Client: The target is a bacterial capsular biosynthesis protein.

Target sequence: MLKILVACHRPYRLPHKEPYLPIEVGAQKRADLHLGGVRDSEGVNISQKNPNYCELTALYWARHNLPETATAVGLTHYRRYFGIKKTSDPLKDIFSLSDWTEFLKESPVILPPKRNYFIETVESQYVHAHHRQDIETLRAVLSEKHSEYLPAFEKLMSGKKTHILNMFVMRRDLFNQYCDWLFDVLFEVEKRLDISSYSVNDARVFGFLSERLLDVWLNTNNISYIEKPVVLTEKINWIKKGSSFILRKLGIKR

Starting minibinder: SPPPLNEYEQAIFYEFLAKDPIGLAKYNKAVSLVRSGAPKSEIDAAFKDLFGGKEMQAVLEKQ

A model of the two together, with the target as the first chain:
């Protein structure tokens, strides 16, 4: 049986049909928010780490609390789903259980399309947006404790293409292996990295780092995948967000 | 202050700049105005022309 987690932290219109499983993330700190479903604060969890780990708290919860009858697991977010834009209602455009059954016959892993930054390396883009010490600490952890992953990491970081969004669907055995490796890496980075001076946004560091680690894991372990399109549930204010991005890239404080 | 483009939005934008010569020219104009310290009104107009122009809007309609 397939379970696709839908990470959510506020009231929102959510899919309640198979294979979609809404999960309230950061629920330990939001006692008054109840979405009528699963909360990441139940069972074995890291819900208290949500300000730093973001949707990864749903991932950790699923690794430790989903029954063995869940033979494939996915992660998505209330603002973005796998699907093909066809209508004015994004929730009518998301892939059905029958679609997912066919995709999983084709491949053990389904990802969004790989994105190309064209004019920046993956490392350059990260450092312009966040803190270089995040990457250097991650590099040290990989070098010292997971050295077989370092070649794929350096190749990714010097390249211009990566998968993003922390979105995927995987067979259960691969999901378990990825989660166990990912959290072993990220918990070690957390022990070494001092984020006490970080802004609220930059303190989401482990969520950001995980977006770079999925490709590293897949490539090092020679795991094949297919790509499927994404639909967004909200429009983007491109003038406002785009101008902010350009000004910050040029070093202009707003 | 407004949040900047996230990584997904950045990728859409960079692809646009790589594939649309008119979009790239609008981007280069906006960057030049910012770097030269042009009046805020001129910079804002350049951003509106870049992100609100028909070239960018056509890309966004395909998303």
């Amino acid at each position: 049986m397939l379970k696709i987690l839908v990470a959510c932290h506020r009231p929102y219109r959510l899919p309640h049909k198979e294979p979609y499983l809404p999960i309230e993330v950061g629920a330990q700190k939001r006692a008054d928010l109840h979405l009528g479903g699963v909360r990441d604060s139940e069972g074995v969890n890291i819900s208290q780490k949500n300000p730093n780990y973001c949707e990864l708290t749903a991932l950790y919860w699923a690794r430790h609390n989903l029954p063995e009858t869940a033979t494939a697991v996915g992660l998505t977010h209330y603002r973005r789903y796998f699907g093909i834009k066809k209508t004015s209602d994004p929730l009518k455009d998301i892939f059905s259980l029958s679609d997912w059954t066919e995709f999983l016959k084709e491949s053990p892993v389904i990802l969004p399309p790989k994105r190309n930054y064209f004019i920046e390396t993956v490392e350059s883009q990260y450092v312009h947006a966040h803190h270089r010490q995040d990457i250097e600490t991650l590099r040290a952890v990989l070098s010292e404790k997971h050295s077989e992953y370092l070649p794929a990491f350096e190749k990714l970081m010097s390249g211009k293409k990566t998968h993003i969004l922390n979105m995927f669907v995987m067979r259960r055995d691969l999901f378990n292996q990825y989660c166990d490796w990912l959290f072993d890496v990220l918990f070690e980075v957390e022990k070494r990295l001092d984020i006490s001076s970080y802004s609220v946004n930059d303190a989401r560091v482990f969520g950001f780092l995980s977006e770079r680690l999925l490709d590293v894991w897949l490539n090092t372990n020679n795991i094949s995948y297919i790509e499927k399109p994404v639909v967004l549930t909200e429009k983007i204010n491109w003038i406002k967000k785009g101008s902010s991005f350009i000004l910050r890239k040029l070093g202009i404080k707003r | 202050s407004p949040p900047p483009l996230n990584e997904y939005e950045q990728a859409i934008f960079y692809e646009f700049l790589a594939k649309d010569p008119i979009g790239l020219a609008k981007y280069n104009k906006a960057v030049s105005l910012v770097r030269s310290g042009a009046p805020k009104s001129e910079i804002d107009a350049a951003f509106k022309d870049l992100f609100g122009g028909k070239e960018m809007q056509a890309v966004l309609e395909k998303q």

Consultant: Every structure and outcome here is a computed prediction, not a laboratory measurement.

Client: Is P4S predicted to make this a weaker binder?

Consultant: No, predicted binding is about unchanged. Pro4, in the binder's opening loop, rests against target Phe245 and Arg248. Serine only grazes the target, so that packing seems dispensable. The starting design remains the current lead.

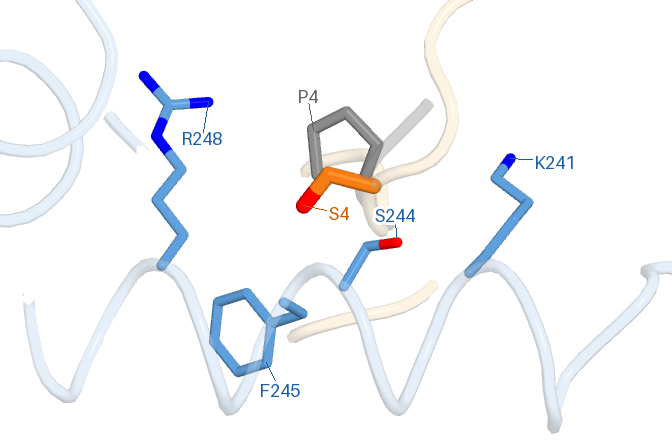
P4S near target Lys241, Ser244, Phe245 and Arg248, with the old side chain gray, the new one orange and target residues blue. Only one of the repeated predictions is pictured each time, with dashes for its possible hydrogen bonds; only those that persist from model to model count as bonds in the text.

Client: Is the E7D candidate expected to bind more strongly or more weakly than the current lead?

Consultant: Far more strongly, by prediction. In helix 1, aspartate keeps glutamate's salt bridge to target Arg212 and still lies near the like-charged Glu211. It adds hydrogen bonds to target Gln125 and His130, plus one from its backbone to Tyr117, which binder Ala11 now also contacts. The shorter side chain probably fits this polar site more snugly. E7D is carried forward.

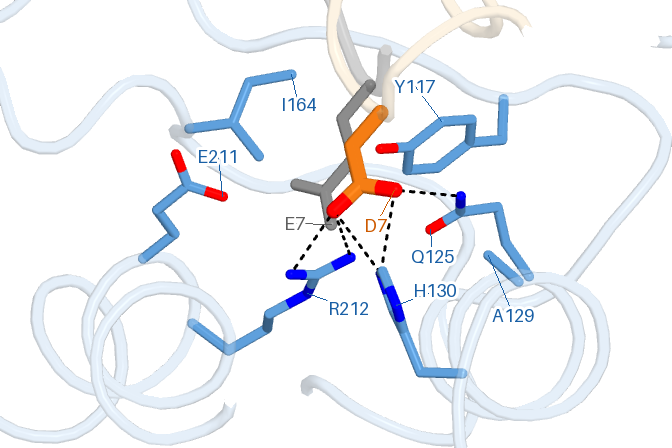
E7D among target Tyr117, Gln125, His130, Glu211 and Arg212.

Client: What would you expect K40D to do to binding, if anything?

Consultant: Probably weaken it. Binder Lys40, in helix 3, has no lasting target contact, whereas the new aspartate and binder Asp44 both form salt bridges with target Arg254. These gains do not explain the decline.

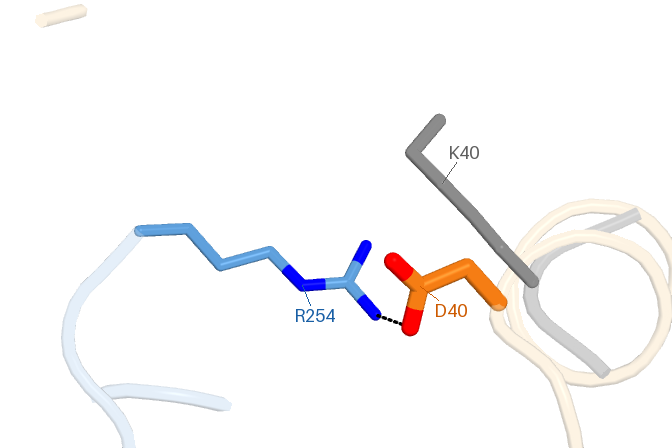
K40D beside target Arg254.

Client: How does E15L compare with the current lead?

Consultant: It probably underperforms by a wide margin. Leucine keeps this helix 1 position against target Phe118 but cannot make glutamate's salt bridge to target Arg115. Losing that charge pairing may be the cost, though the binder's pose also shifts.

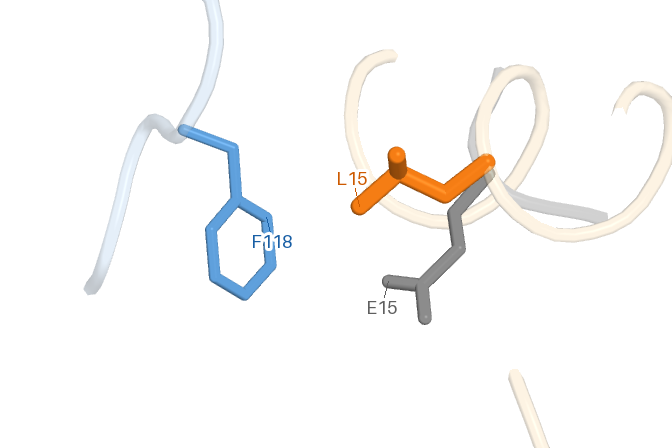
E15L beside target Phe118, with the old binder overlaid on the new pose.

Client: Does L50K hurt or help predicted binding?

Consultant: It is predicted to hurt greatly. Binder Leu50, in helix 3, only brushes target Ile246, and lysine makes no stable contact. However, binder Phe47 loses touch with target Leu247, and binder Phe51 with target Trp238, suggesting that leucine holds these rings in place.

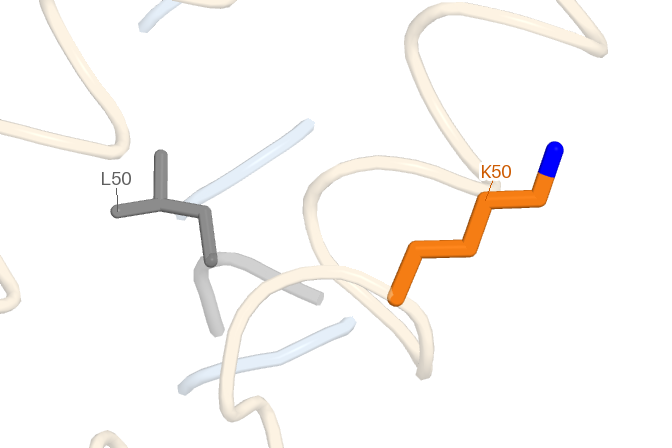
L50K with the old binder overlaid on the new pose and no target residue near enough to show.

Client: Would you expect Y14F to weaken binding?

Consultant: No, predicted binding holds steady. This helix 1 ring still lies against target Tyr117, Ile119, Glu120 and Phe245. The hydroxyl's hydrogen bond to Glu120 disappears, as do binder Asp7's bonds to target Tyr117 and His130, without evident cost. The current lead keeps tyrosine.

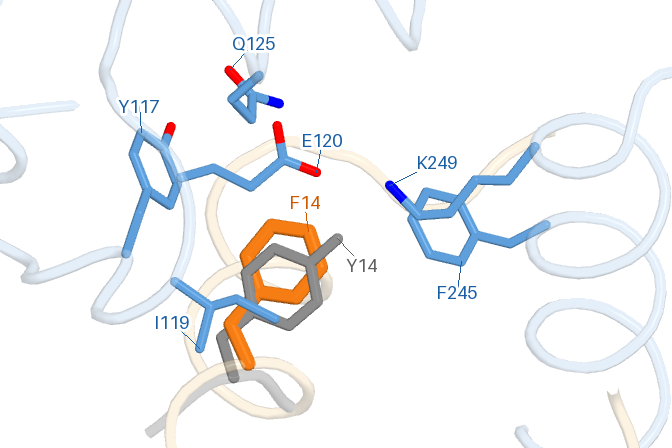
Y14F among target Tyr117, Ile119, Glu120 and Phe245.

Client: Is F51T modelled as a stronger or weaker binder?

Consultant: Much weaker, in the prediction. Binder Phe51, in helix 3, covers target Trp238, Ile239, Gly242 and Ile246. Threonine no longer reaches Ile246 and, being small and polar, probably buries this greasy patch poorly.

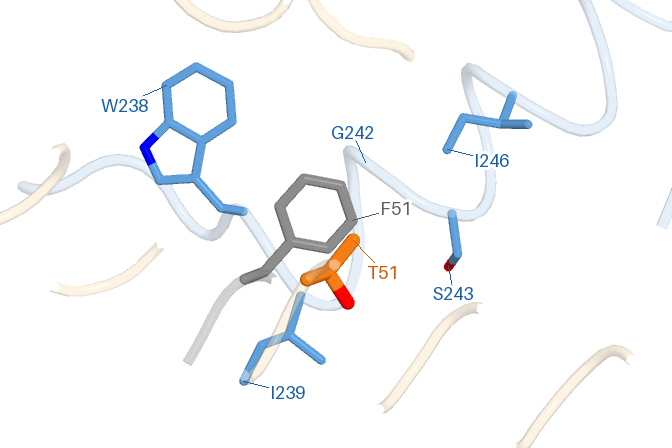
F51T facing target Trp238, Ile239, Gly242 and Ile246.

Client: What effect on binding would you expect from K26R?

Consultant: Probably none. Neither lysine nor arginine at this helix 2 position steadily touches the target, and the charge is preserved. Binder Ser1 gains a hydrogen bond to the backbone of target Arg254, without apparent benefit. Lysine stays.

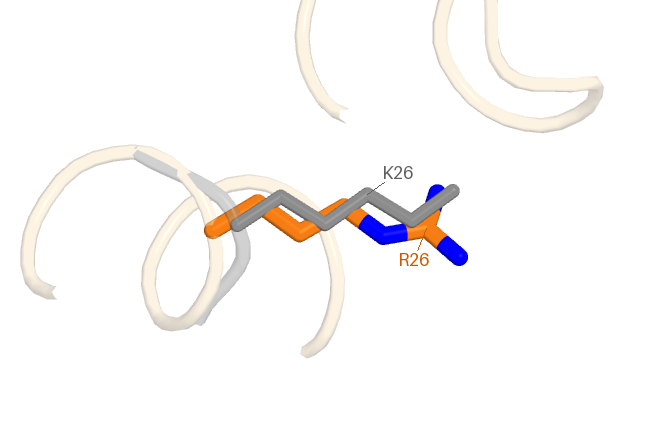
K26R, with no target residue near enough to show.

Client: How does L5E fare against the current lead?

Consultant: It probably does worse. Binder Leu5, in the opening loop, nestles against target Trp238, Lys241, Gly242 and Phe245. Glutamate instead forms salt bridges with target Arg79, Arg80 and Lys241 in an altered pose. These apparently cannot replace the hydrophobic packing.

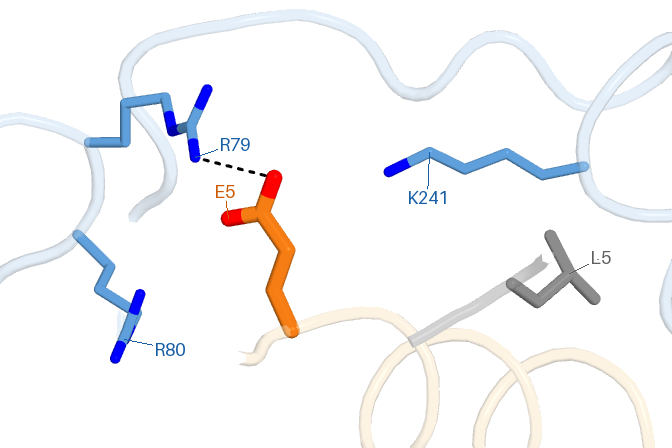
L5E near target Arg79, Arg80 and Lys241, with the old binder overlaid on the new pose.

Client: Is L60W expected to hurt or help binding?

Consultant: It hurts predicted binding. Binder Leu60, in helix 4, touches target Trp238, and tryptophan reaches target Leu232 and Ile236 as well. Its bulk may disturb the fit elsewhere, but the contacts give no clear cause.

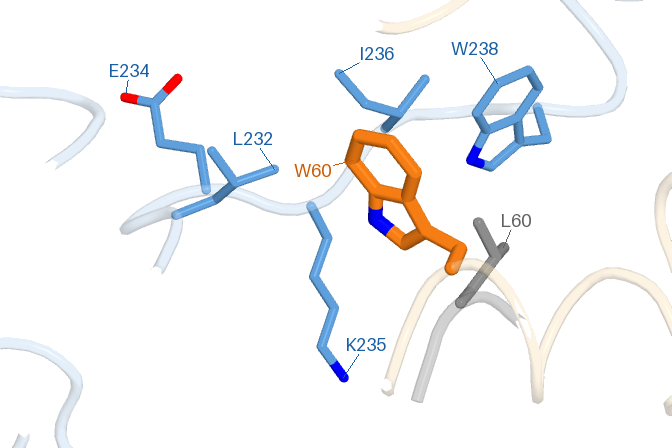
L60W near target Leu232, Ile236 and Trp238.

Client: Does Y14V weaken predicted binding?

Consultant: Yes, it is predicted to be far weaker. Valine touches target Tyr117 and Phe118 but gives up Ile119, Glu120 and Phe245. Since phenylalanine is tolerated here, the ring's reach probably matters more than the hydroxyl.

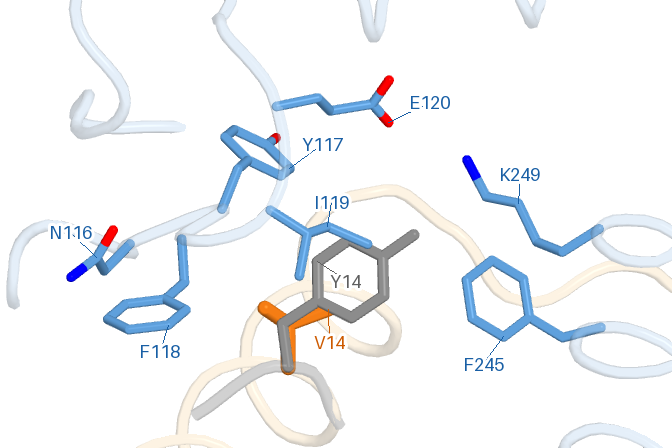
Y14V among target Tyr117, Phe118, Ile119, Glu120 and Phe245.

Client: Is the Q10S candidate predicted to be stronger or weaker?

Consultant: Weaker, as modelled. Like glutamine, serine at this helix 1 position hydrogen-bonds to target Gln125 and touches Phe245. Binder Asp7 loses its bonds to target Tyr117 and His130, but that also happens harmlessly with Y14F, so the cause is unclear.

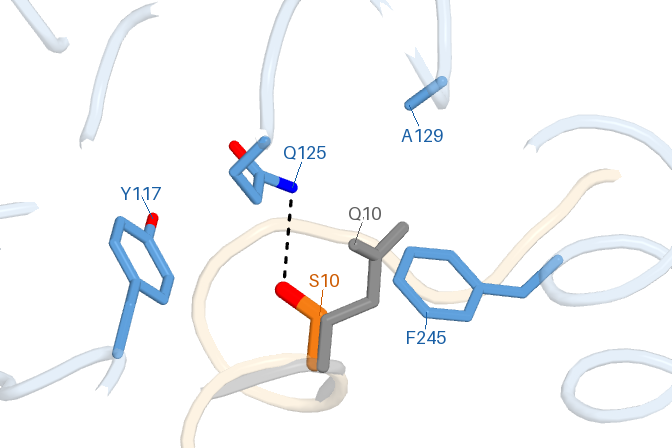
Q10S near target Tyr117, Gln125, Ala129 and Phe245.

Client: What do you expect Y27I to do to binding?

Consultant: Probably weaken it sharply. Binder Tyr27, in helix 2, leans on target Ile246, which isoleucine scarcely reaches. The long aromatic side chain may be needed to span that gap.

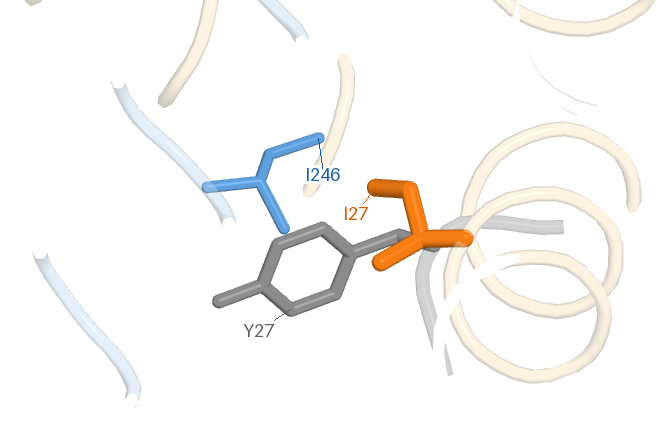
Y27I beside target Ile246.

Client: How would you rate E15I against the current lead?

Consultant: It probably falls far short. Isoleucine loses the salt bridge to target Arg115 and only skims Asn116 and Phe118. Together with E15L, this suggests that Arg115 needs an acidic partner.

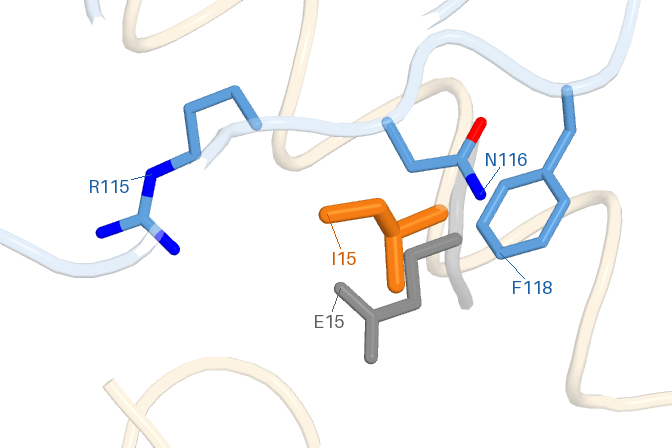
E15I near target Arg115, Asn116 and Phe118.

Client: Would you expect Y8E to hurt or help binding?

Consultant: It is predicted to help. Binder Tyr8, in helix 1, sits against target Arg115, Ile164, Leu165 and Leu232. Glutamate keeps only Arg115 and Leu165, but takes over the salt bridge to Arg115 from binder Glu15. Pairing the charge from here plausibly outweighs the lost packing. Y8E joins E7D in the current lead.

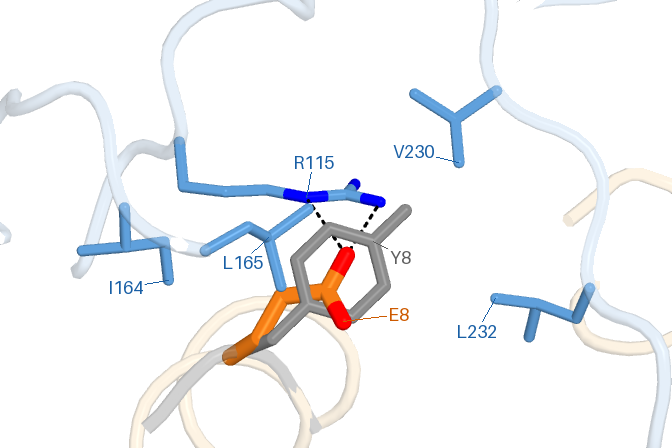
Y8E among target Arg115, Ile164, Leu165 and Leu232.

Client: On this new lead, is P4S predicted to weaken binding?

Consultant: No, computed binding is much the same. Proline's packing against target Ser244 and Phe245 gives way to glancing contacts. Binder Pro3 replaces Pro2 against target Lys240 and Ser244, suggesting an adaptable loop. The mutation is not kept.

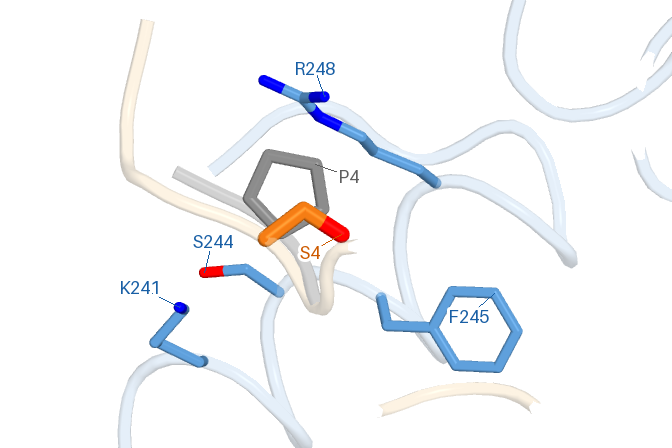
P4S near target Lys241, Ser244, Phe245 and Arg248.

Client: And is Y14F expected to be stronger or weaker than this lead?

Consultant: Neither, it is predicted to be about on par. The ring retains its packing with target Tyr117, Ile119, Glu120 and Phe245, and the hydrogen bond to Glu120 again seems dispensable. Tyrosine stays.

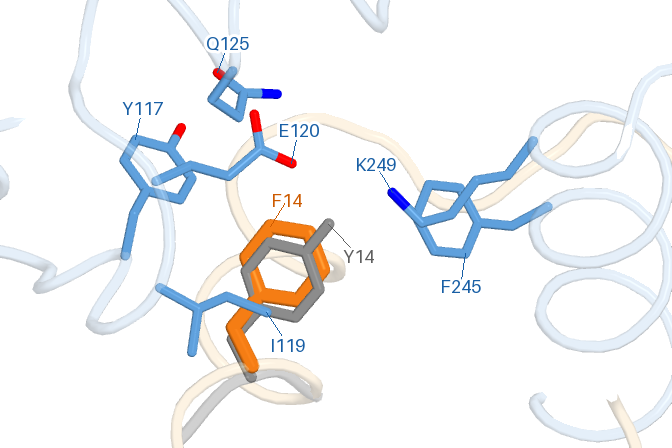
Y14F beside target Tyr117, Ile119, Glu120 and Phe245.

Client: Which design is best overall?

Consultant: The one carrying E7D and Y8E, predicted to bind far better than the start, with a confidently modelled interface.

Final sequence: SPPPLNDEEQAIFYEFLAKDPIGLAKYNKAVSLVRSGAPKSEIDAAFKDLFGGKEMQAVLEKQ

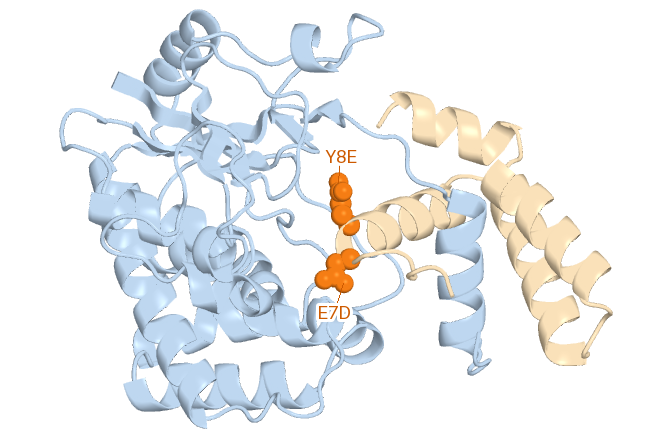
The final complex, with the target pale blue, the binder pale orange and the E7D and Y8E side chains as orange spheres.

Client: What does this target want from a binder?

Consultant: The predictions favor well-placed acids on binder helix 1: a short aspartate at position 7 for target Gln125, His130 and Arg212, and glutamate at 8 for target Arg115. They also favor keeping binder Gln10 and Glu15, although the evidence for Glu15 comes from before Glu8 takes over its salt bridge.

Along the target's hydrophobic stretch from Trp238 to Leu247, they favor binder Leu5, Tyr27, Phe51 and Leu60, with Leu50 as likely support. Binder position 14 appears to need an aromatic ring, with or without a hydroxyl, while position 4 tolerates serine and 26 tolerates arginine.

They argue against replacing the binder's rings at 14, 27 or 51 with smaller side chains, putting charges at 5 or 50, or enlarging 60. A new salt bridge is not enough by itself: K40D and L5E both gain them, yet both are predicted to bind more weakly.